# Side-chain substitutions in a minibinder against a Nitrosocosmicus ABM domain-containing protein

The site on this ABM domain-containing protein from Nitrosocosmicus posed a problem of mixed chemistry. Its largely helical surface placed phenylalanine, leucine, valine and proline beside lysine, aspartate and asparagine, so a binder had to cover nonpolar patches while accommodating polar and charged neighbours.

Target sequence: MSENIHVRAEFLIKEDNVEQFKKLIREMSRAVEVNEPTTLVYQAYFNTDGTKCMVPETYVDSKAVISHNESDASKMILPKIFNIAKLNTLDVYGNPNNELKKLLVGFNSQIFNLYTGFSRKGE

Starting binder, 87 residues: SEIERIKRYLDKMYDYLLKIFLTLFIMAVVLKDLYRRGKGGDREGARAYRELIREYRALKKYYEDLVDEVMEAQERLRRLERAARNQ

The two are predicted to dock like this:
Amino acid sequence: MSENIHVRAEFLIKEDNVEQFKKLIREMSRAVEVNEPTTLVYQAYFNTDGTKCMVPETYVDSKAVISHNESDASKMILPKIFNIAKLNTLDVYGNPNNELKKLLVGFNSQIFNLYTGFSRKGE
Amino acid sequence: SEIERIKRYLDKMYDYLLKIFLTLFIMAVVLKDLYRRGKGGDREGARAYRELIREYRALKKYYEDLVDEVMEAQERLRRLERAARNQ
């Protein structure tokens, strides 16, 4: 899908906060799965001691990213996550529209535009 | 140098923008609750909603203006870095 937006977020978490962060990201992932059909992938991966978390996300388009950002789950959970973890990077792959580009400014995101490649539909 | 000055400005602004962004989320949650209470006949809730929505709108406008300012600084930085590379 040429309109798909992929996001890669990296969080740095102090050891004392790892279990709370895992609880919060699990809560977010579940809420997204239940409420956001235009979010195609939302996963969290941890390094060995849990102090780094990579969150790959895939959205059908820029509007889906905006909708996720404005969701009740994001408004309730993201402030809690940012209170106990540092967003180290938030990189974006695809061709974001102007509204999404403005949203990404506040996160100092690097944007990588689609040049070539394909996605297989998982069935 | 001007490159270094802009980089320091942007670093401070990214942190500041994130804090404002999260504050707007918290205000939006409170506003939603106050709105529902006012619709249910809570006059103090209705009054609090009117006061907070004004502050929310002002902060949101301020945030949007800062985003525009940061975008301009990012563009200027890109031009200066390109020029320095080509010298």

All structures and outcomes were computed rather than measured, with judgments of binding resting on how well each predicted interface scored.

Initially, binder helix 1 ran across the target from Asn108 to Asp72, while helix 2 met target Lys102 and Val105. Each mutant carried one binder substitution and was compared with the baseline, the best design up to that point.

## Surface and contact positions on the two helices

D15E lengthened Asp15, a helix 1 residue with no stable target contact. With it in place, the binder was predicted to outperform the starting design. Glu15 also made no lasting contact, so the interface did not explain the gain, although glutamate generally suits helices better than aspartate. D15E entered the baseline.

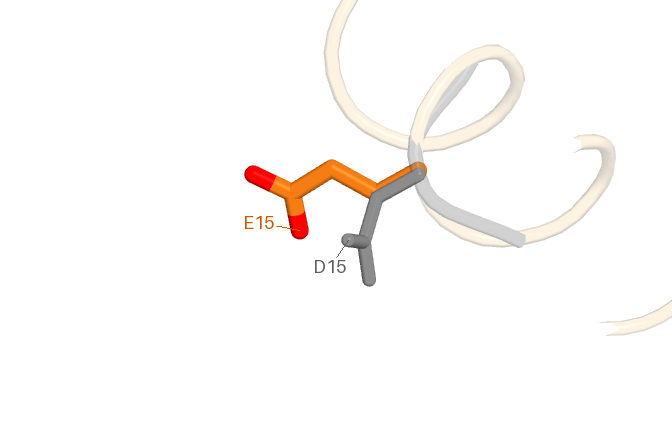
The D15E site, with no target residue near enough to draw; close-ups show the old side chain in gray, the new one in orange and target residues in blue. Dashes in these pictures mark polar contacts in a single prediction; a bond that most other predictions lack is treated as absent in the text.

F25S removed a helix 1 ring that lay against target Asn69, Ser74, Lys75, Leu78 and Pro79. The mutant was expected to bind far less strongly and could not be placed reliably on the target. Serine may have been too small to cover this surface, with no charge to compensate.

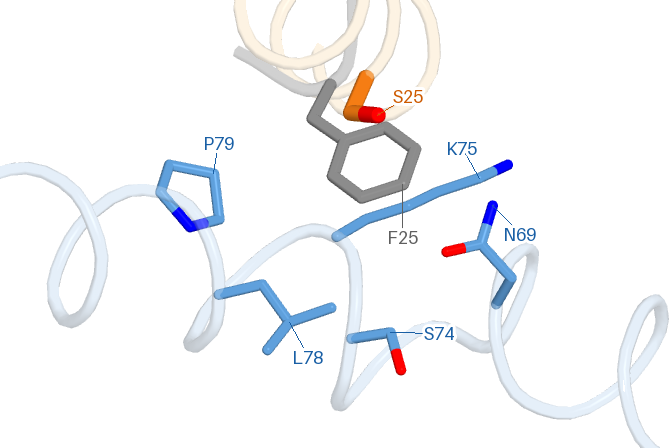
F25S with target Asn69, Ser74, Lys75, Leu78 and Pro79.

V67Y enlarged Val67, which rested on target Val105 from helix 2. Against the baseline, it likely lost on predicted binding by a wide margin. No dependable bound arrangement emerged, perhaps because tyrosine was too bulky for this close approach.

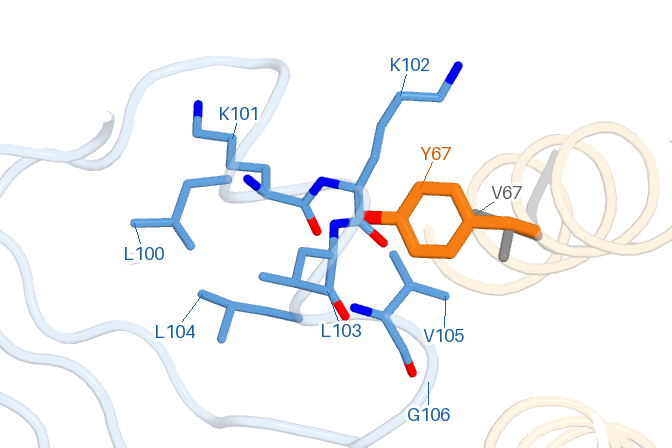
V67Y, superimposed on the earlier design's pose, with target Leu100 through Gly106.

L18F put a ring in place of Leu18, which sat against target Phe82 and Phe107 from helix 1. The computed effect on affinity was strongly detrimental. Phe18 reached both rings, but binder Phe21 lost target Asn69 and Leu103, and binder Leu22 lost target Pro79. The extra bulk probably displaced neighbouring parts of the helix.

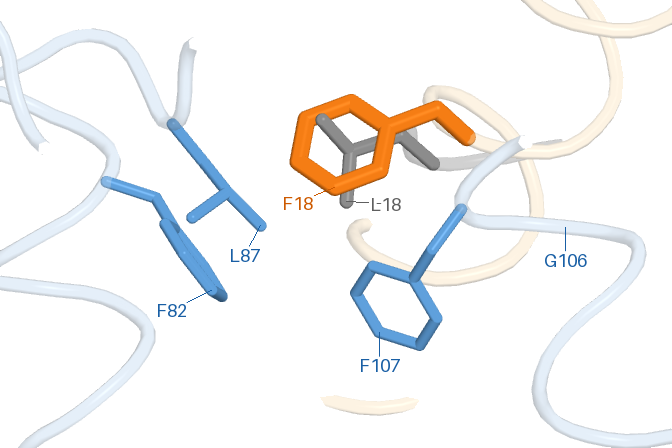
L18F with target Phe82, Leu87, Gly106 and Phe107.

Q74S shortened the binder's Gln74, a helix 2 residue that only grazed target Val105. The resulting model fell far below the baseline, and its position on the target was uncertain. So faint a contact did not account for the size of the loss.

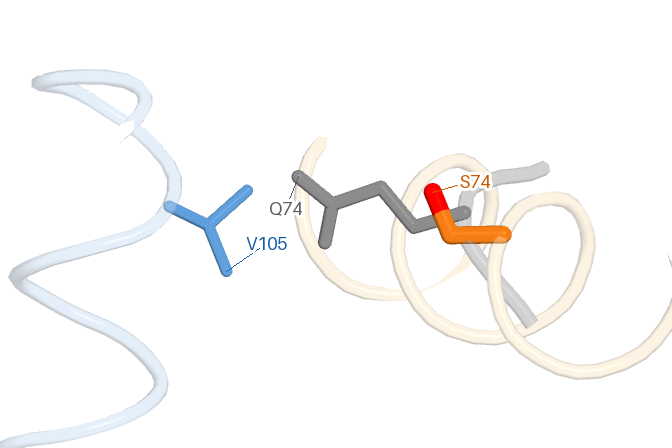
Q74S with target Val105.

## The target-facing side of helix 1

V29Q introduced an amide where Val29 had leaned on target Lys75 and Met76. This mutant was predicted to bind much less strongly, and no trustworthy complex was obtained. A longer, polar side chain may have fitted poorly against methionine and the hydrocarbon stem of lysine.

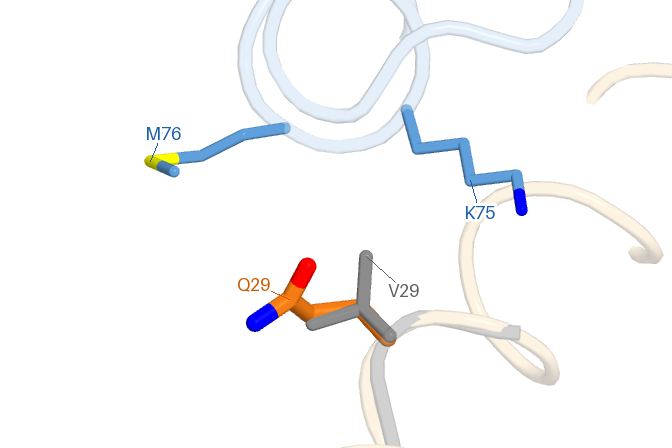
V29Q with target Lys75 and Met76.

F25D placed an acid at Phe25, whose ring spanned target Asn69, Ser74, Lys75, Leu78 and Pro79. It likely tied with the baseline on predicted binding and was not retained. Asp25 touched only Lys75. Attraction to that positive charge might have offset the lost packing, an option serine lacked, although no salt bridge was seen.

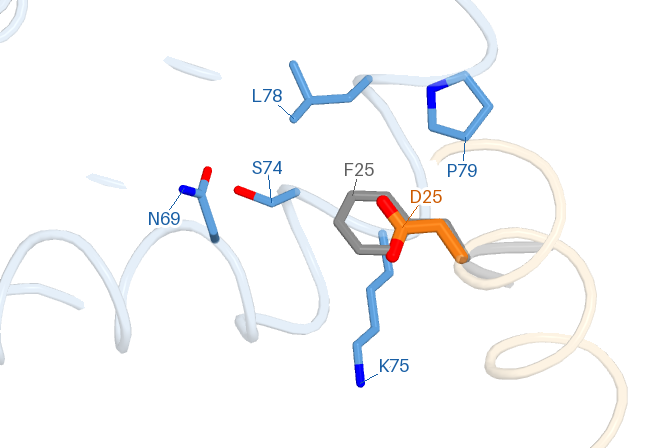
F25D with target Asn69, Ser74, Lys75, Leu78 and Pro79.

L18A trimmed the leucine that met target Phe82 and Phe107 to a methyl group. The expected effect on affinity was severely detrimental, and the binder's placement became unreliable. Alanine presumably left a gap beside the rings, suggesting that too little volume was as troublesome here as too much.

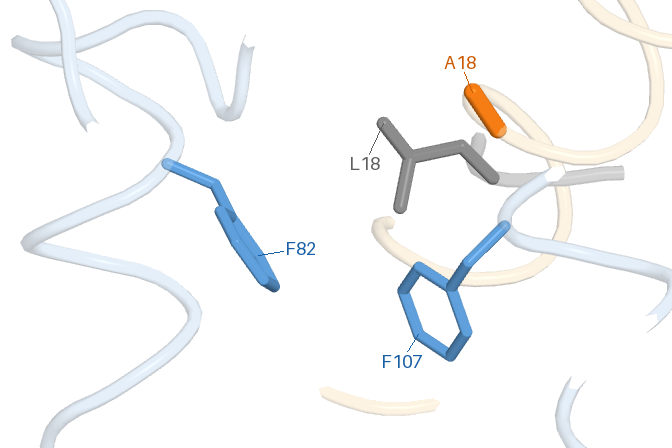
L18A with target Phe82 and Phe107.

F21R put a positive charge at Phe21, which contacted target Asn69, Leu103 and Phe107. With arginine in place, the binder roughly matched the baseline in the predictions, and the substitution was set aside. Arg21 merely brushed Asn69, and binder Phe25 lost target Ser74 and Leu78, while binder Val67 gained target Lys102. The ring at position 21 thus appeared dispensable.

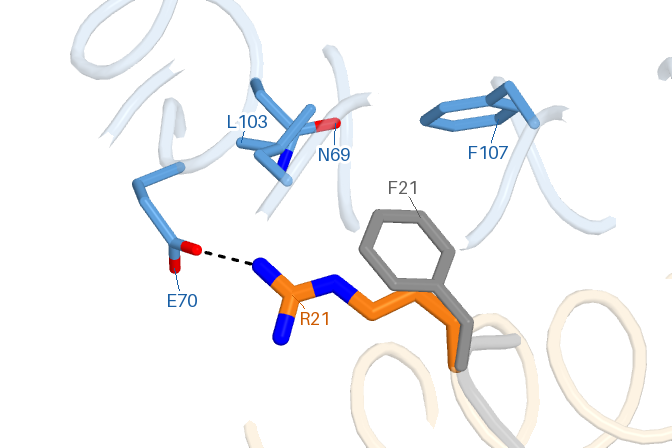
F21R with target Asn69, Glu70, Leu103 and Phe107.

F25M offered a flexible thioether to the patch that Phe25 covered, comprising target Asn69, Ser74, Lys75, Leu78 and Pro79. The mutant was predicted to bind more strongly. Met25 kept the same partners, so the benefit may have come from conforming to them more closely than a rigid ring could. F25M joined D15E in the baseline.

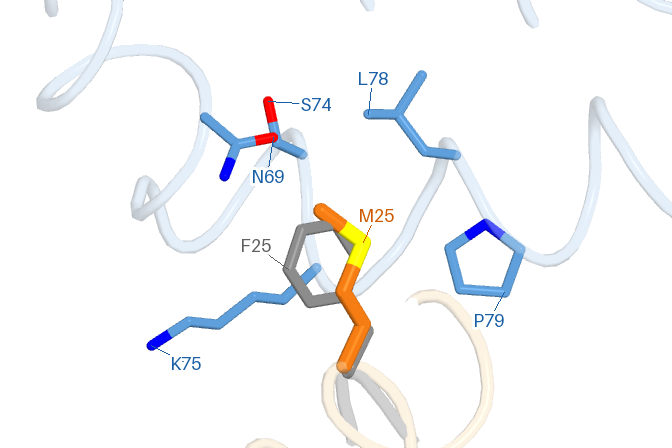
F25M with target Asn69, Ser74, Lys75, Leu78 and Pro79.

## The N-terminal end of helix 1

K7R exchanged one basic residue for another at Lys7, which had no persistent target contact. It likely tied on computed binding and was not adopted. Arg7 also stayed clear of the target, consistent with a charge-conserving change outside the interface having little effect.

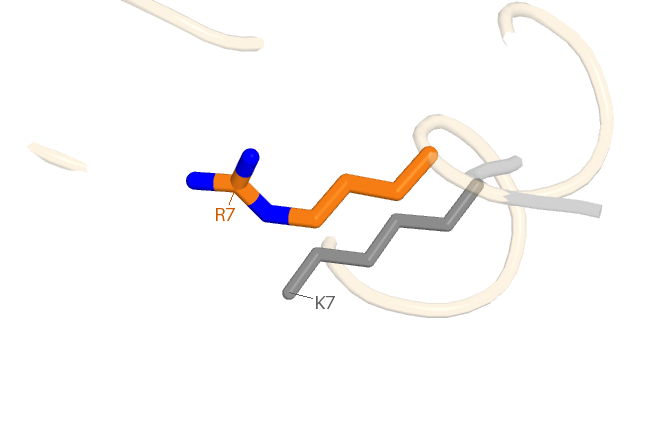
The K7R site, with no target residue close enough to be drawn.

## Helix 1 along the target's Lys75, Phe82 and Phe107

F21I substituted a smaller, branched side chain for the ring touching target Asn69, Leu103 and Phe107. The modelled effect on affinity was beneficial. Ile21 settled against Gly106 and Phe107, and binder Leu17 gained target Val105. Binder Tyr14 gave up its hydrogen bond to target Asn108, and binder Met25 lost target Ser74. Isoleucine may have let the helix sit closer around Gly106, which has no side chain. F21I was added to the baseline.

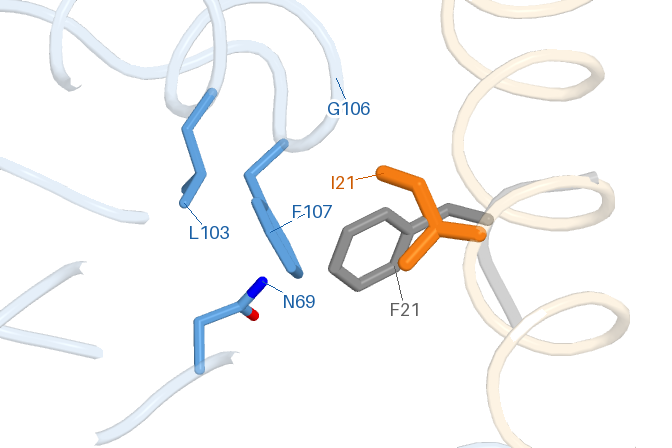
F21I with target Asn69, Leu103, Gly106 and Phe107.

A28L enlarged Ala28, which abutted target Lys75. With leucine in place, the binder was predicted to underperform the baseline. Leu28 still touched only Lys75, and binder Val67 picked up target Lys102. The added bulk found no new partner and may have crowded the lysine.

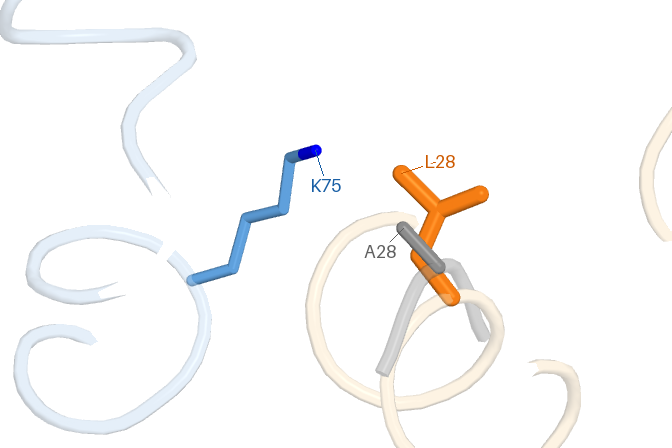
A28L with target Lys75.

L18N put a polar residue of similar size at Leu18, next to target Phe82 and Phe107. The mutant was expected to bind far less strongly. Asn18 only skimmed those rings and Gly106, while binder Leu17 lost target Val105 and binder Ile21 lost target Gly106. An amide was probably a poor partner for this nonpolar surface.

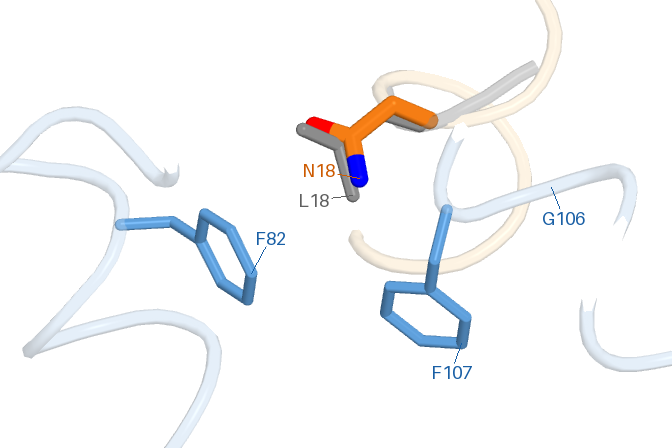
L18N with target Phe82, Gly106 and Phe107.

L17D made an acid of Leu17, which covered target Val105 and Gly106. Against the baseline, it likely lost on predicted binding. Asp17 kept Gly106 but not Val105, although binder Val67 gained target Lys102. A carboxylate, which is costly to strip of water, presumably could not replace leucine against valine.

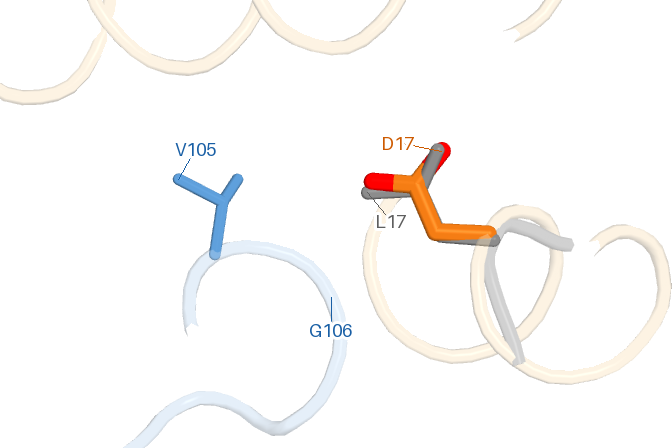
L17D with target Val105 and Gly106.

L18K brought a long, charged side chain to the place where Leu18 met target Phe82 and Phe107. The computed effect on affinity was highly detrimental. Lys18 left both rings and only grazed target Leu87 and Gly106. Again, binder Leu17 lost target Val105 and binder Ile21 lost target Gly106. Together, the substitutions at position 18 suggested a need for both leucine's shape and its hydrophobicity.

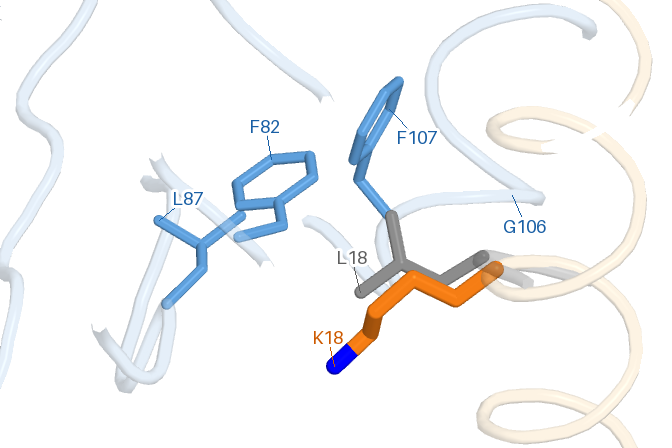
L18K with target Phe82, Leu87, Gly106 and Phe107.

L17E placed a longer acid at Leu17, over target Val105 and Gly106. With it, the binder was predicted to fall far short of the baseline. Glu17, like aspartate, retained only Gly106, again suggesting that negative charge was unwelcome. The contacts did not explain why glutamate fared worse.

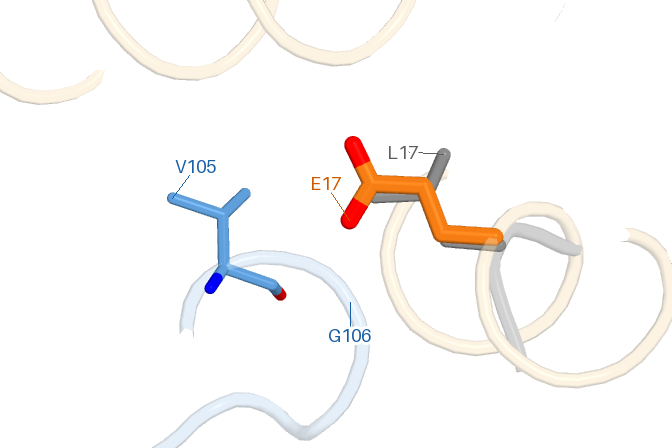
L17E with target Val105 and Gly106.

L22I shifted the branch point of Leu22, which lay on target Pro79 and Phe82. The mutant was expected to bind about as strongly, and the baseline was kept. Ile22 preserved both contacts, implying that either isomer could cover this patch.

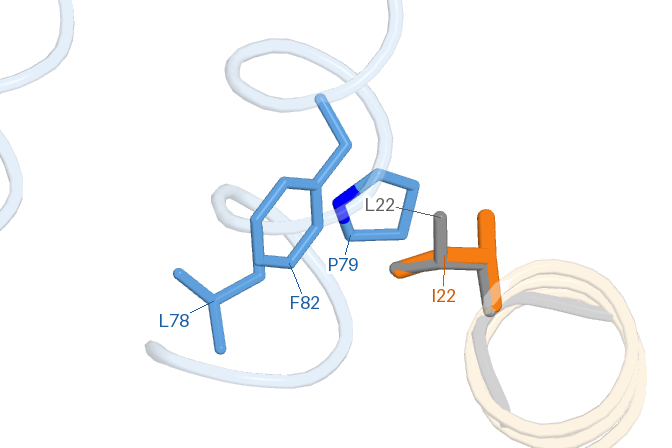
L22I with target Leu78, Pro79 and Phe82.

## What the predictions favored at this site

The best design combined D15E, F25M and F21I. It ranked far above the starting binder, and its predicted interface was confident.

Final binder: SEIERIKRYLDKMYEYLLKIILTLMIMAVVLKDLYRRGKGGDREGARAYRELIREYRALKKYYEDLVDEVMEAQERLRRLERAARNQ

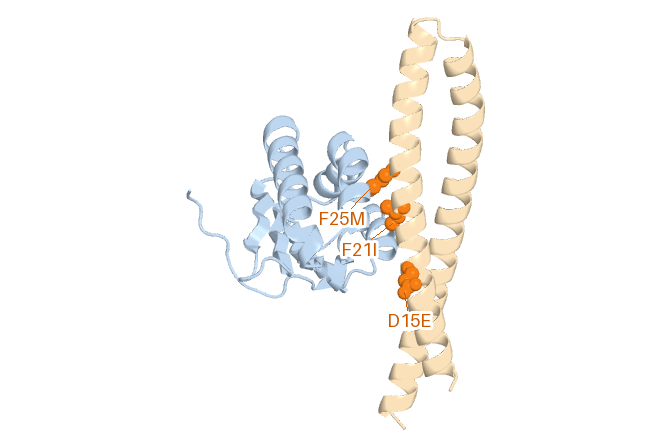
The whole final complex, with the target in pale blue, the binder in pale orange and the side chains that differ from the start as orange spheres.

The predictions favored medium-sized, nonaromatic, hydrophobic side chains along the centre of helix 1. Binder Leu18, against target Phe82 and Phe107, tolerated none of the larger, smaller, polar or charged replacements tried. Around it, the preferred binder residues were Leu17 over target Val105 and Gly106, Ile21 against target Gly106 and Phe107, leucine or isoleucine at position 22 on target Pro79 and Phe82, and Met25 across target Lys75, Leu78 and Pro79.

Compact binder residues were favored at the flanks: Ala28 by target Lys75, Val29 by target Lys75 and Met76, and Val67 by target Val105. The salt bridge from binder Lys32 to target Asp72 persisted but was not tested. For reasons the contacts left unclear, the binder also did better with glutamate at position 15 and glutamine at 74.

Charge was tolerated, without predicted gain, as Arg21 or Asp25 in place of phenylalanine. The models argued against acids at binder position 17, replacing Leu18, serine at 25 or 74, glutamine at 29, and added bulk at 28 or 67.